Interviewer: The starting design is a nanobody against a ferritin-like diiron domain-containing protein from an Elusimicrobiota bacterium.

The target is: MEKLLELLNLAFEMEYVDVFLYLKEAGMFKKKIVAGEKLAKIFEEFSQMELIHADRLAMKIIELGGKAHWTFRTLEPSSSLREVLKKHLESETKAYHLYSEIIKITEELDFNLILKGIREDEKEHIEKVTDILKKLK

The nanobody, numbered sequentially along its chain, is: DVQLVESGGGLVQPGGSLRLSCAASESIFRIGTMAWYRQGPGEQRELVAVIASSGKAHYADSVKGRFTISRDNAKNMVYLLMSNLRPEDTAVYYCNRLYTGPWGQGTQVTVSS

The predicted pose of the binder on its target:
Amino acid sequence: MEKLLELLNLAFEMEYVDVFLYLKEAGMFKKKIVAGEKLAKIFEEFSQMELIHADRLAMKIIELGGKAHWTFRTLEPSSSLREVLKKHLESETKAYHLYSEIIKITEELDFNLILKGIREDEKEHIEKVTDILKKLK
Amino acid sequence: DVQLVESGGGLVQPGGSLRLSCAASESIFRIGTMAWYRQGPGEQRELVAVIASSGKAHYADSVKGRFTISRDNAKNMVYLLMSNLRPEDTAVYYCNRLYTGPWGQGTQVTVSS
């Protein structure tokens, strides 16, 4: 139980940070690069999905008697699109593995199914970010 | 603006089959895992199946082997093929992302002996 809450809070913080990072980055690159409006749309959609994930995690944390924690801090994305994408690939990959760890210890069947769905969304993000990185060359 | 339209429900005998359809707006469907939920009389809404954009599906144990979730990304449609229906499958069925509303009207499935 304590381990599950610890991992859920880590996942919640990762998701919540990405909500705002993707949204800020969408605005930052929209008018600054070729195909920036298409990229911004993708990032806005990722931001929306991360919010859905964060909300679902927060609900579960509270249900288990914990508190959903995050620390406000200034988010300073790189001005380099390549570096932004590399950082997201790293964080999305970490999130994917974190969800795999949570799935291993989650006994509640309905929540296990939710986690598998969230992990599939993270996999989709990894694949999309990887494809964008490849096209930058 | 979120629009979800479920259809295909009805009255069916035990052992029968139904195919549910869900039309979702592009903004809901475009990227991400979609799901079918159900809510029986006096019960909480429960998750039945999820399907990733890739088509990878996962099922609740209570329906595994009897239900098949599928999606058509070009048409923004999600389907639930229900086979070997039982009275305990009686519920209003809803589609959505991995929760949190808003919800459509749902479609009633009644399995009556």

How does it sit?

Designer: Against a helical face. From CDR1, Arg30 forms a salt bridge with target Glu45, Ile31 rests on target Met49, and Thr33 hydrogen-bonds to target Asp121 and the backbone of Gly117. Framework Leu47 and CDR2's Val50, Ala52, Lys56 and His58 cover the target's Leu113, Ile114, Lys116 and Glu120. From CDR3, Arg97, Leu98 and Tyr99 reach the target's Ile52, Gly117, Ile118, Arg56 and Met59. All structures and binding changes here are computed predictions, not observations.

Interviewer: With that as the baseline, is p.Lys56Met + p.Leu98Glu expected to increase affinity?

Designer: No; a large decrease is expected. Met56 still touches target Glu120, though without lysine's complementary charge. Glu98 gives up leucine's contact with target Gly117 and Ile118 and puts a negative charge near Asp121. Both edits plausibly worsen the electrostatics on this acidic stretch.

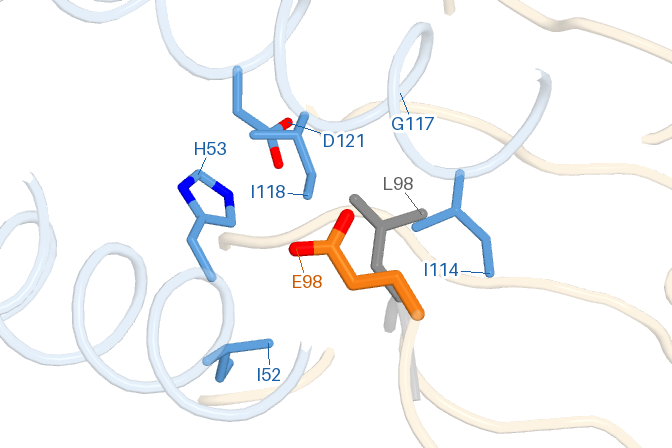
The p.Leu98Glu edit near target Gly117, Ile118 and Asp121, with the old side chain gray, the new one orange and target residues blue. Each close-up shows one of several predicted models, with close polar atoms joined by dashes; the discussion ignores those that don't recur across predictions.

Interviewer: Weaker or stronger in the model: the binder with p.Ile31Leu + p.Gly32Phe?

Designer: Weaker. Leu31 keeps target Met49 and adds Glu45, while Phe32 reaches target Ile52 where glycine only grazed Met49 and Asp121. Added contact doesn't explain a loss; perhaps the loop needs glycine's flexibility.

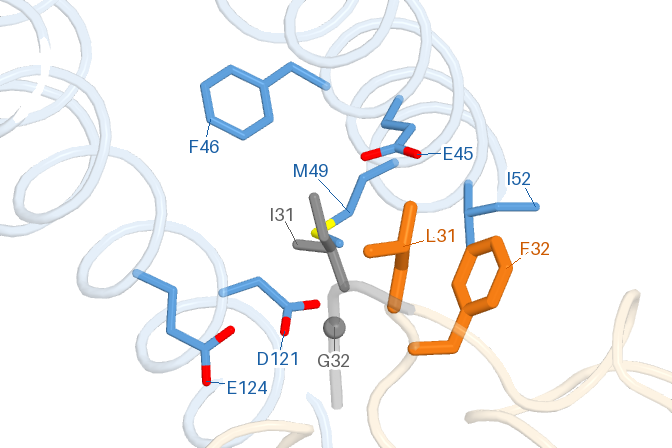
The p.Ile31Leu + p.Gly32Phe edits with target Glu45, Met49 and Ile52.

Interviewer: Is p.Gly32Ala + p.Thr100His predicted to favour binding or disfavour it?

Designer: To disfavour it. Ala32 only brushes target Met49, and His100 skims target Asp55 where threonine had no lasting contact. Such faint changes explain little, though the binder's Gly32 is again among the residues replaced.

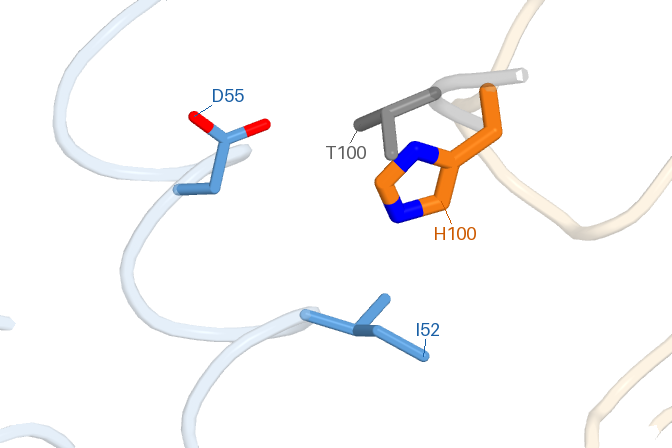
The p.Thr100His edit with target Ile52 and Asp55.

Interviewer: Should we expect higher affinity from p.Ile31Trp + p.His58Asn?

Designer: Yes, an increase is expected, and this candidate becomes the baseline. Trp31 lies against target Ile52 instead of Met49, a good hydrophobic partner for its ring. Asn58 keeps target Lys116 but loses histidine's hydrogen bond to Glu120. Elsewhere, Phe29 meets target Glu124, and the backbones of Arg30 and Ser53 bond to target Met49 and Asp121 respectively. The loops seem better seated, though neither edit can be credited alone.

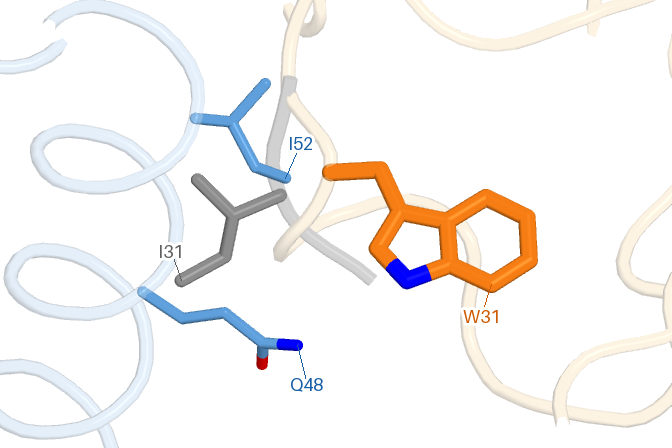
The p.Ile31Trp edit with target Gln48 and Ile52, the old binder overlaid on the new pose.

Interviewer: Does p.Thr33Ser make predicted binding weaker or stronger?

Designer: Weaker. Serine keeps threonine's hydrogen bonds to target Gly117 and Asp121, yet the pose shifts. Trp31 gains target Glu45 and Phe46, while Phe29 leaves target Glu124 and Lys128. Threonine's methyl group probably helps hold the loop in position.

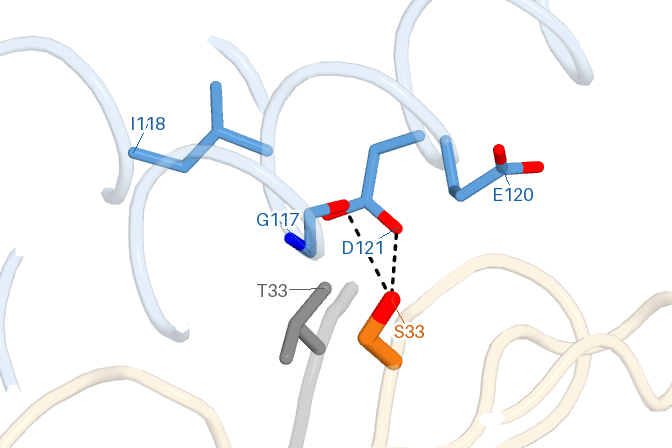
The p.Thr33Ser edit with target Gly117, Ile118 and Asp121.

Interviewer: Does the model have p.Val50Asn + p.Asn58Trp favouring or disfavouring binding?

Designer: Neither, it seems, so the baseline stands. Asn50 swaps hydrophobic contact with target Leu113 for a hydrogen bond to its backbone. Trp58 spreads beyond target Lys116 onto Leu113, Gly117 and Glu120. But Phe29 again leaves target Glu124 and Lys128, so gains and losses may cancel.

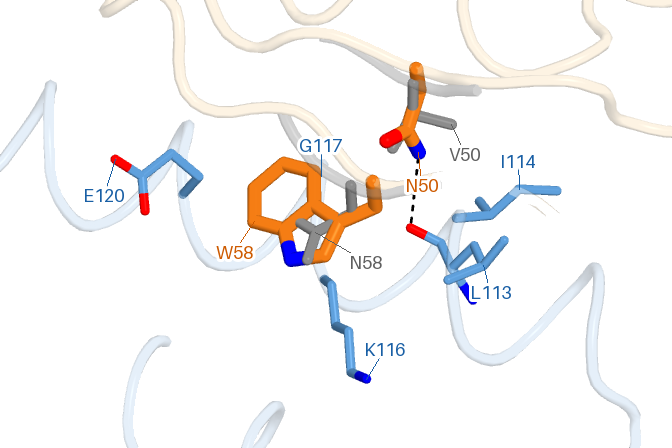
The p.Val50Asn + p.Asn58Trp edits with target Leu113, Lys116, Gly117 and Glu120.

Interviewer: Is p.Arg30Gly + p.Tyr99Val expected to raise affinity?

Designer: Yes, a rise is expected, and both edits join the baseline. Gly30 gives up arginine's contacts with target Glu45 and Gln48, but keeps the backbone bond to Met49 and removes a positive charge near Lys41. Val99 touches target Ile52 and Asp55 where tyrosine touched Met59. Less repulsion or a closer CDR3 fit could be responsible.

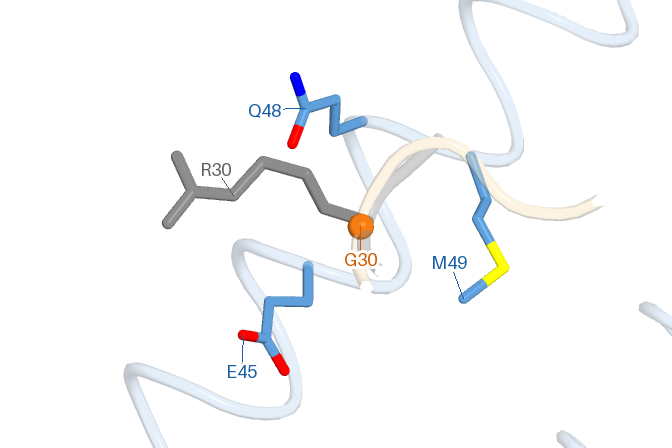
The p.Arg30Gly edit with target Glu45, Gln48 and Met49.

Interviewer: Weaker or stronger, as computed: the binder with p.Gly30Arg + p.Thr33Ser?

Designer: Weaker. Arg30 hardly reaches target Glu45, and the backbone bond to Met49 goes. Ser33 retains its hydrogen bonds, but Trp31 again picks up target Glu45 and Phe46. That echoes the lone serine edit, suggesting the missing methyl matters here too.

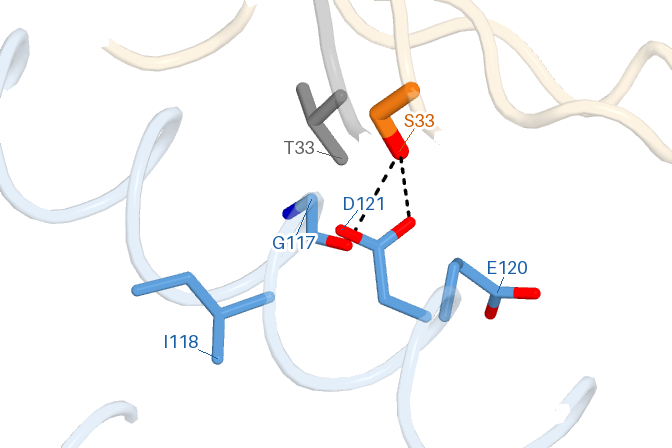
The p.Thr33Ser edit beside target Gly117, Glu120 and Asp121.

Interviewer: Would p.Leu98Thr + p.Thr100Lys favour or disfavour predicted binding?

Designer: Neither, apparently, and the baseline is unchanged. Thr98 keeps target Ile114, loses Ile118 and gains a backbone bond to Arg56. Lys100 touches target Met59 as threonine did, while Val99 slips off target Ile52. This end of the interface looks forgiving.

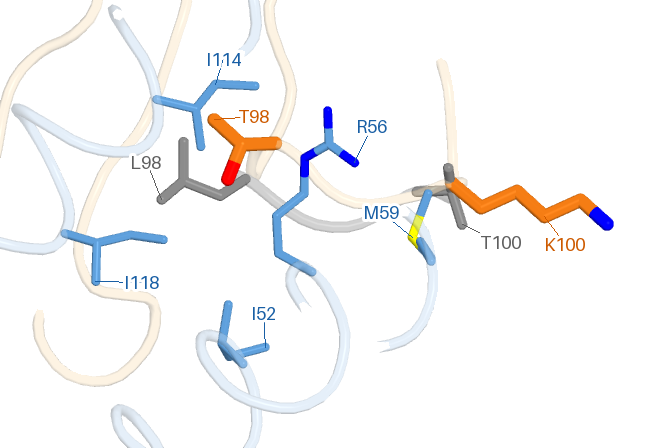
The p.Leu98Thr + p.Thr100Lys edits with target Arg56, Met59, Ile114 and Ile118.

Interviewer: Is an affinity gain expected from p.Phe29Asn + p.Gly30Asn?

Designer: No; essentially no change is expected, and neither edit is kept. Asn29 loses the ring's contact with target Glu45 and only brushes Met49. Asn30 exchanges the backbone bond to target Met49 for a hydrogen bond to Gln48, which may compensate.

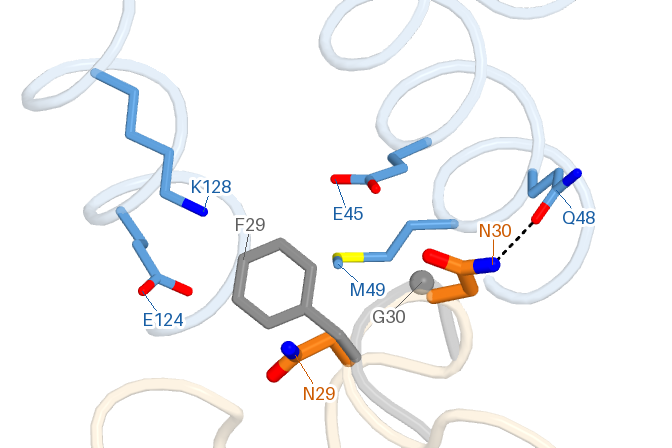
The p.Phe29Asn + p.Gly30Asn edits with target Glu45, Gln48 and Met49.

Interviewer: Is the binder with p.Gly32Asp + p.Ser53Ile modelled as weaker or stronger?

Designer: Much weaker. Asp32 makes only glancing contacts, yet brings a negative charge toward target Asp121. Ile53 keeps the backbone bond to that aspartate, but cannot replace the serine hydroxyl's bonds to target Asp121 and Glu124. Either edit could be costly beside these carboxylates.

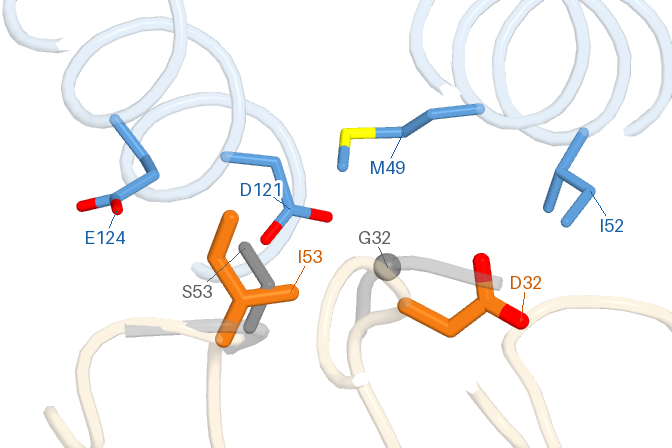
The p.Gly32Asp + p.Ser53Ile edits with target Met49, Asp121 and Glu124.

Interviewer: In the prediction, does p.Gly30Arg + p.Leu98Val favour binding or disfavour it?

Designer: Neither, it seems, so the baseline holds. Arg30 regains target Glu45 and Gln48, this time keeping the backbone bond to Met49. Val98 retains target Ile114 and trades Ile118 for contact and a backbone bond with Arg56. Arginine at binder position 30 can evidently be accommodated.

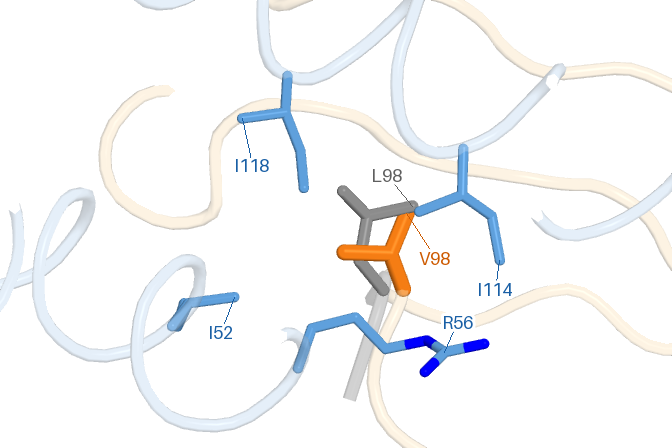
The p.Leu98Val edit with target Arg56, Ile114 and Ile118.

Interviewer: Is p.Ser54Gly expected to increase affinity?

Designer: Yes, an increase is expected, making this the baseline. Serine's backbone bond to target Glu124 fades to a light touch, and Val99 loses target Ile52, so the contacts don't account for the gain. Glycine may let the CDR2 turn adopt a less strained shape.

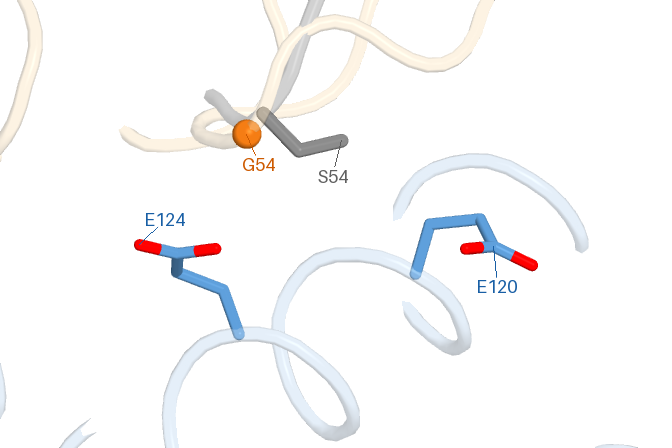
The p.Ser54Gly edit with target Glu120 and Glu124.

Interviewer: Weaker or stronger, by prediction: the binder with p.Gly32Arg + p.Asn58Ile?

Designer: Far weaker. Arg32 reaches target Ile52, and Ile58 adds target Leu113 to Lys116. But CDR1 rearranges: Phe29 leaves target Glu45, Phe46 and Met49, and Trp31 takes over part of that surface. Every candidate replacing Gly32 has fared worse, which suggests the loop needs it, though each carried another edit.

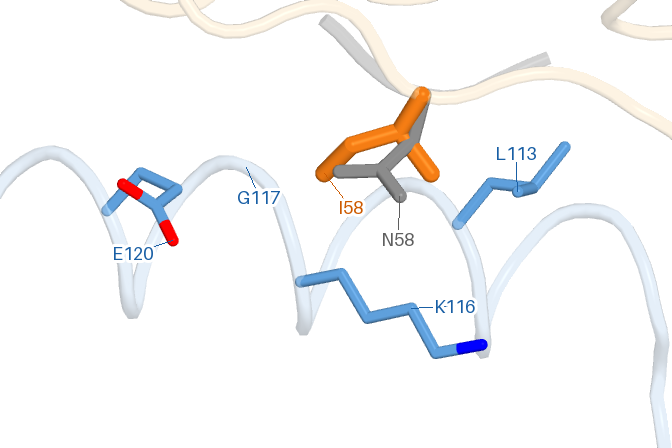
The p.Asn58Ile edit with target Leu113, Lys116 and Glu120.

Interviewer: Is p.Gly30Arg + p.Asn58Asp computed to favour binding or disfavour it?

Designer: To disfavour it strongly. Arg30 finds no stable partner, so the bond to target Met49 goes, and Asp58 touches target Leu113 instead of Lys116. Trp31 loses target Ile52, and Phe29 loses target Glu124 and Lys128. Since Arg30 has been tolerated before, I suspect the new negative charge, where histidine once bonded to target Glu120.

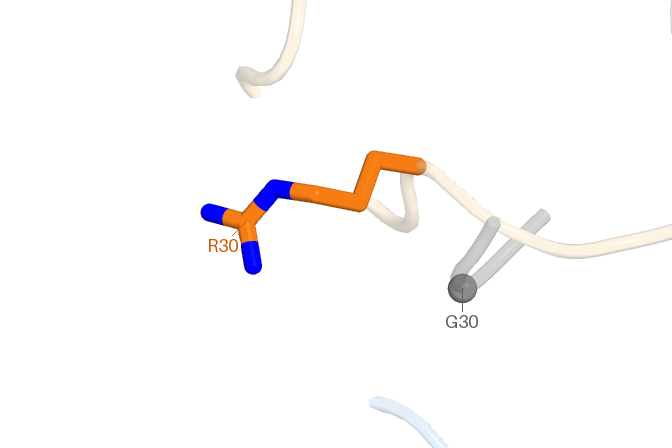
The p.Gly30Arg edit, with the old binder overlaid on the new pose and no target residue near enough to draw.

Interviewer: Do you expect p.Gly30Asn + p.Ala52Leu to increase affinity?

Designer: No; a large decrease is expected. The model cannot place this binder reliably, so its contacts are unknown. The baseline's Ala52 sits against target Glu120, and leucine may not fit there. Asn30 appeared earlier without evident harm, which points tentatively to the leucine.

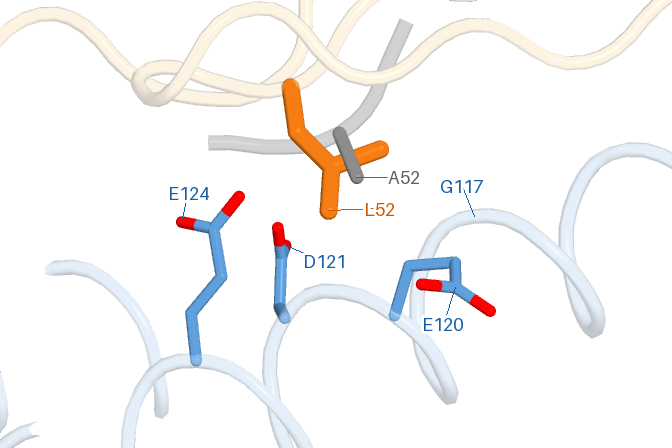
The p.Ala52Leu edit with target Gly117, Glu120, Asp121 and Glu124.

Interviewer: Is predicted binding weaker or stronger with p.Gly30Ile + p.Ala52Arg?

Designer: Much weaker, again with no trustworthy placement. Arginine might seem a natural partner for target Glu120, but if alanine's space is tight, size would outweigh charge. Ile30 could also disturb the backbone bond glycine makes to target Met49.

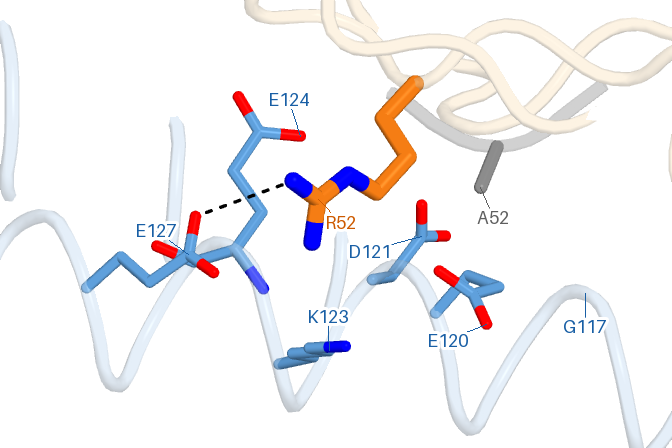
The p.Ala52Arg edit with target Glu120, Asp121 and Glu124.

Interviewer: Does p.Tyr59Trp + p.Thr100Leu favour or disfavour binding in the model?

Designer: Neither, it seems, and the baseline stays. Trp59 grazes target Leu113 just as tyrosine did, and Leu100 takes threonine's place against target Met59. Val99 regains target Ile52 and Asp55 without predicted benefit. Both edited positions appear peripheral.

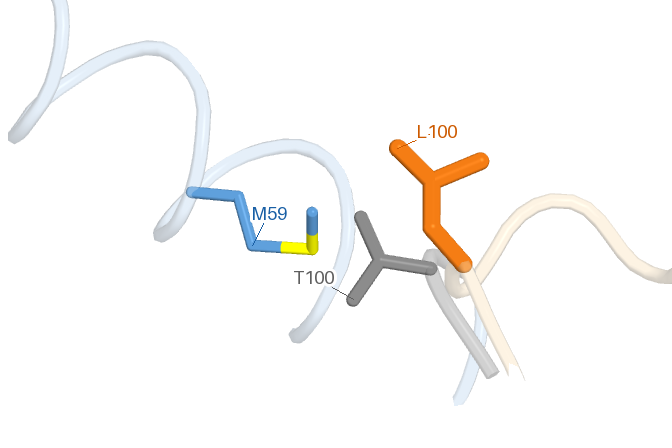
The p.Thr100Leu edit with target Met59.

Interviewer: Which design comes out best overall?

Designer: The one carrying p.Arg30Gly + p.Ile31Trp + p.Ser54Gly + p.His58Asn + p.Tyr99Val. It is predicted to bind far better than the start, with a confidently modelled interface.

Its sequence is: DVQLVESGGGLVQPGGSLRLSCAASESIFGWGTMAWYRQGPGEQRELVAVIASGGKANYADSVKGRFTISRDNAKNMVYLLMSNLRPEDTAVYYCNRLVTGPWGQGTQVTVSS

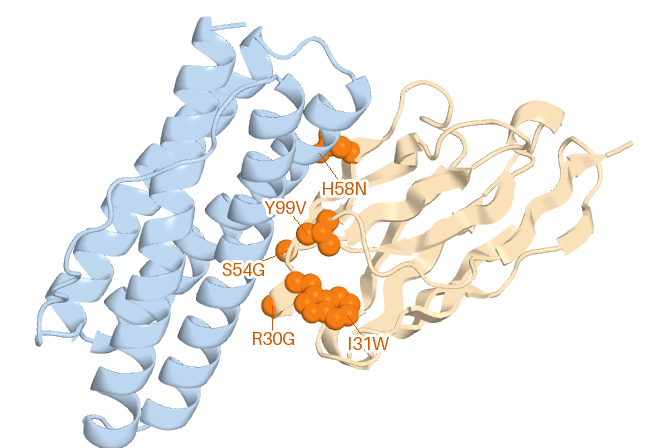
The whole final complex, with the target pale blue, the binder pale orange and side chains that differ from the start as orange spheres.

Interviewer: What does this target want from a binder?

Designer: The predictions favour a close fit around target Gly117, Glu120 and Asp121. On the binder, that means threonine at 33, supplying both hydroxyl and methyl, and a small hydrogen-bonding serine at 53. It also means little or no side chain at 32, 52 and 54, though only the glycine at 54 was tested alone.

Around that centre, the best design covers hydrophobic surface: Trp31 on target Ile52, Phe29 on target Phe46 and Met49, and Leu47, Val50 and Leu98 across target Leu113, Ile114 and Ile118. Glycine suffices at binder position 30, whose backbone bonds to target Met49, and neutral asparagine suits 58, beside target Lys116. Binder positions 59 and 100 seem permissive, and 98 accepts smaller uncharged residues. Val99 comes with a predicted gain, but its contacts come and go.

The predictions argue against bulk at binder positions 32 and 52, serine at 33, and acidic residues at 32, 58 or 98, facing an already acidic helix. Most of that evidence comes from paired edits, and extra contacts alone are a poor guide to predicted affinity.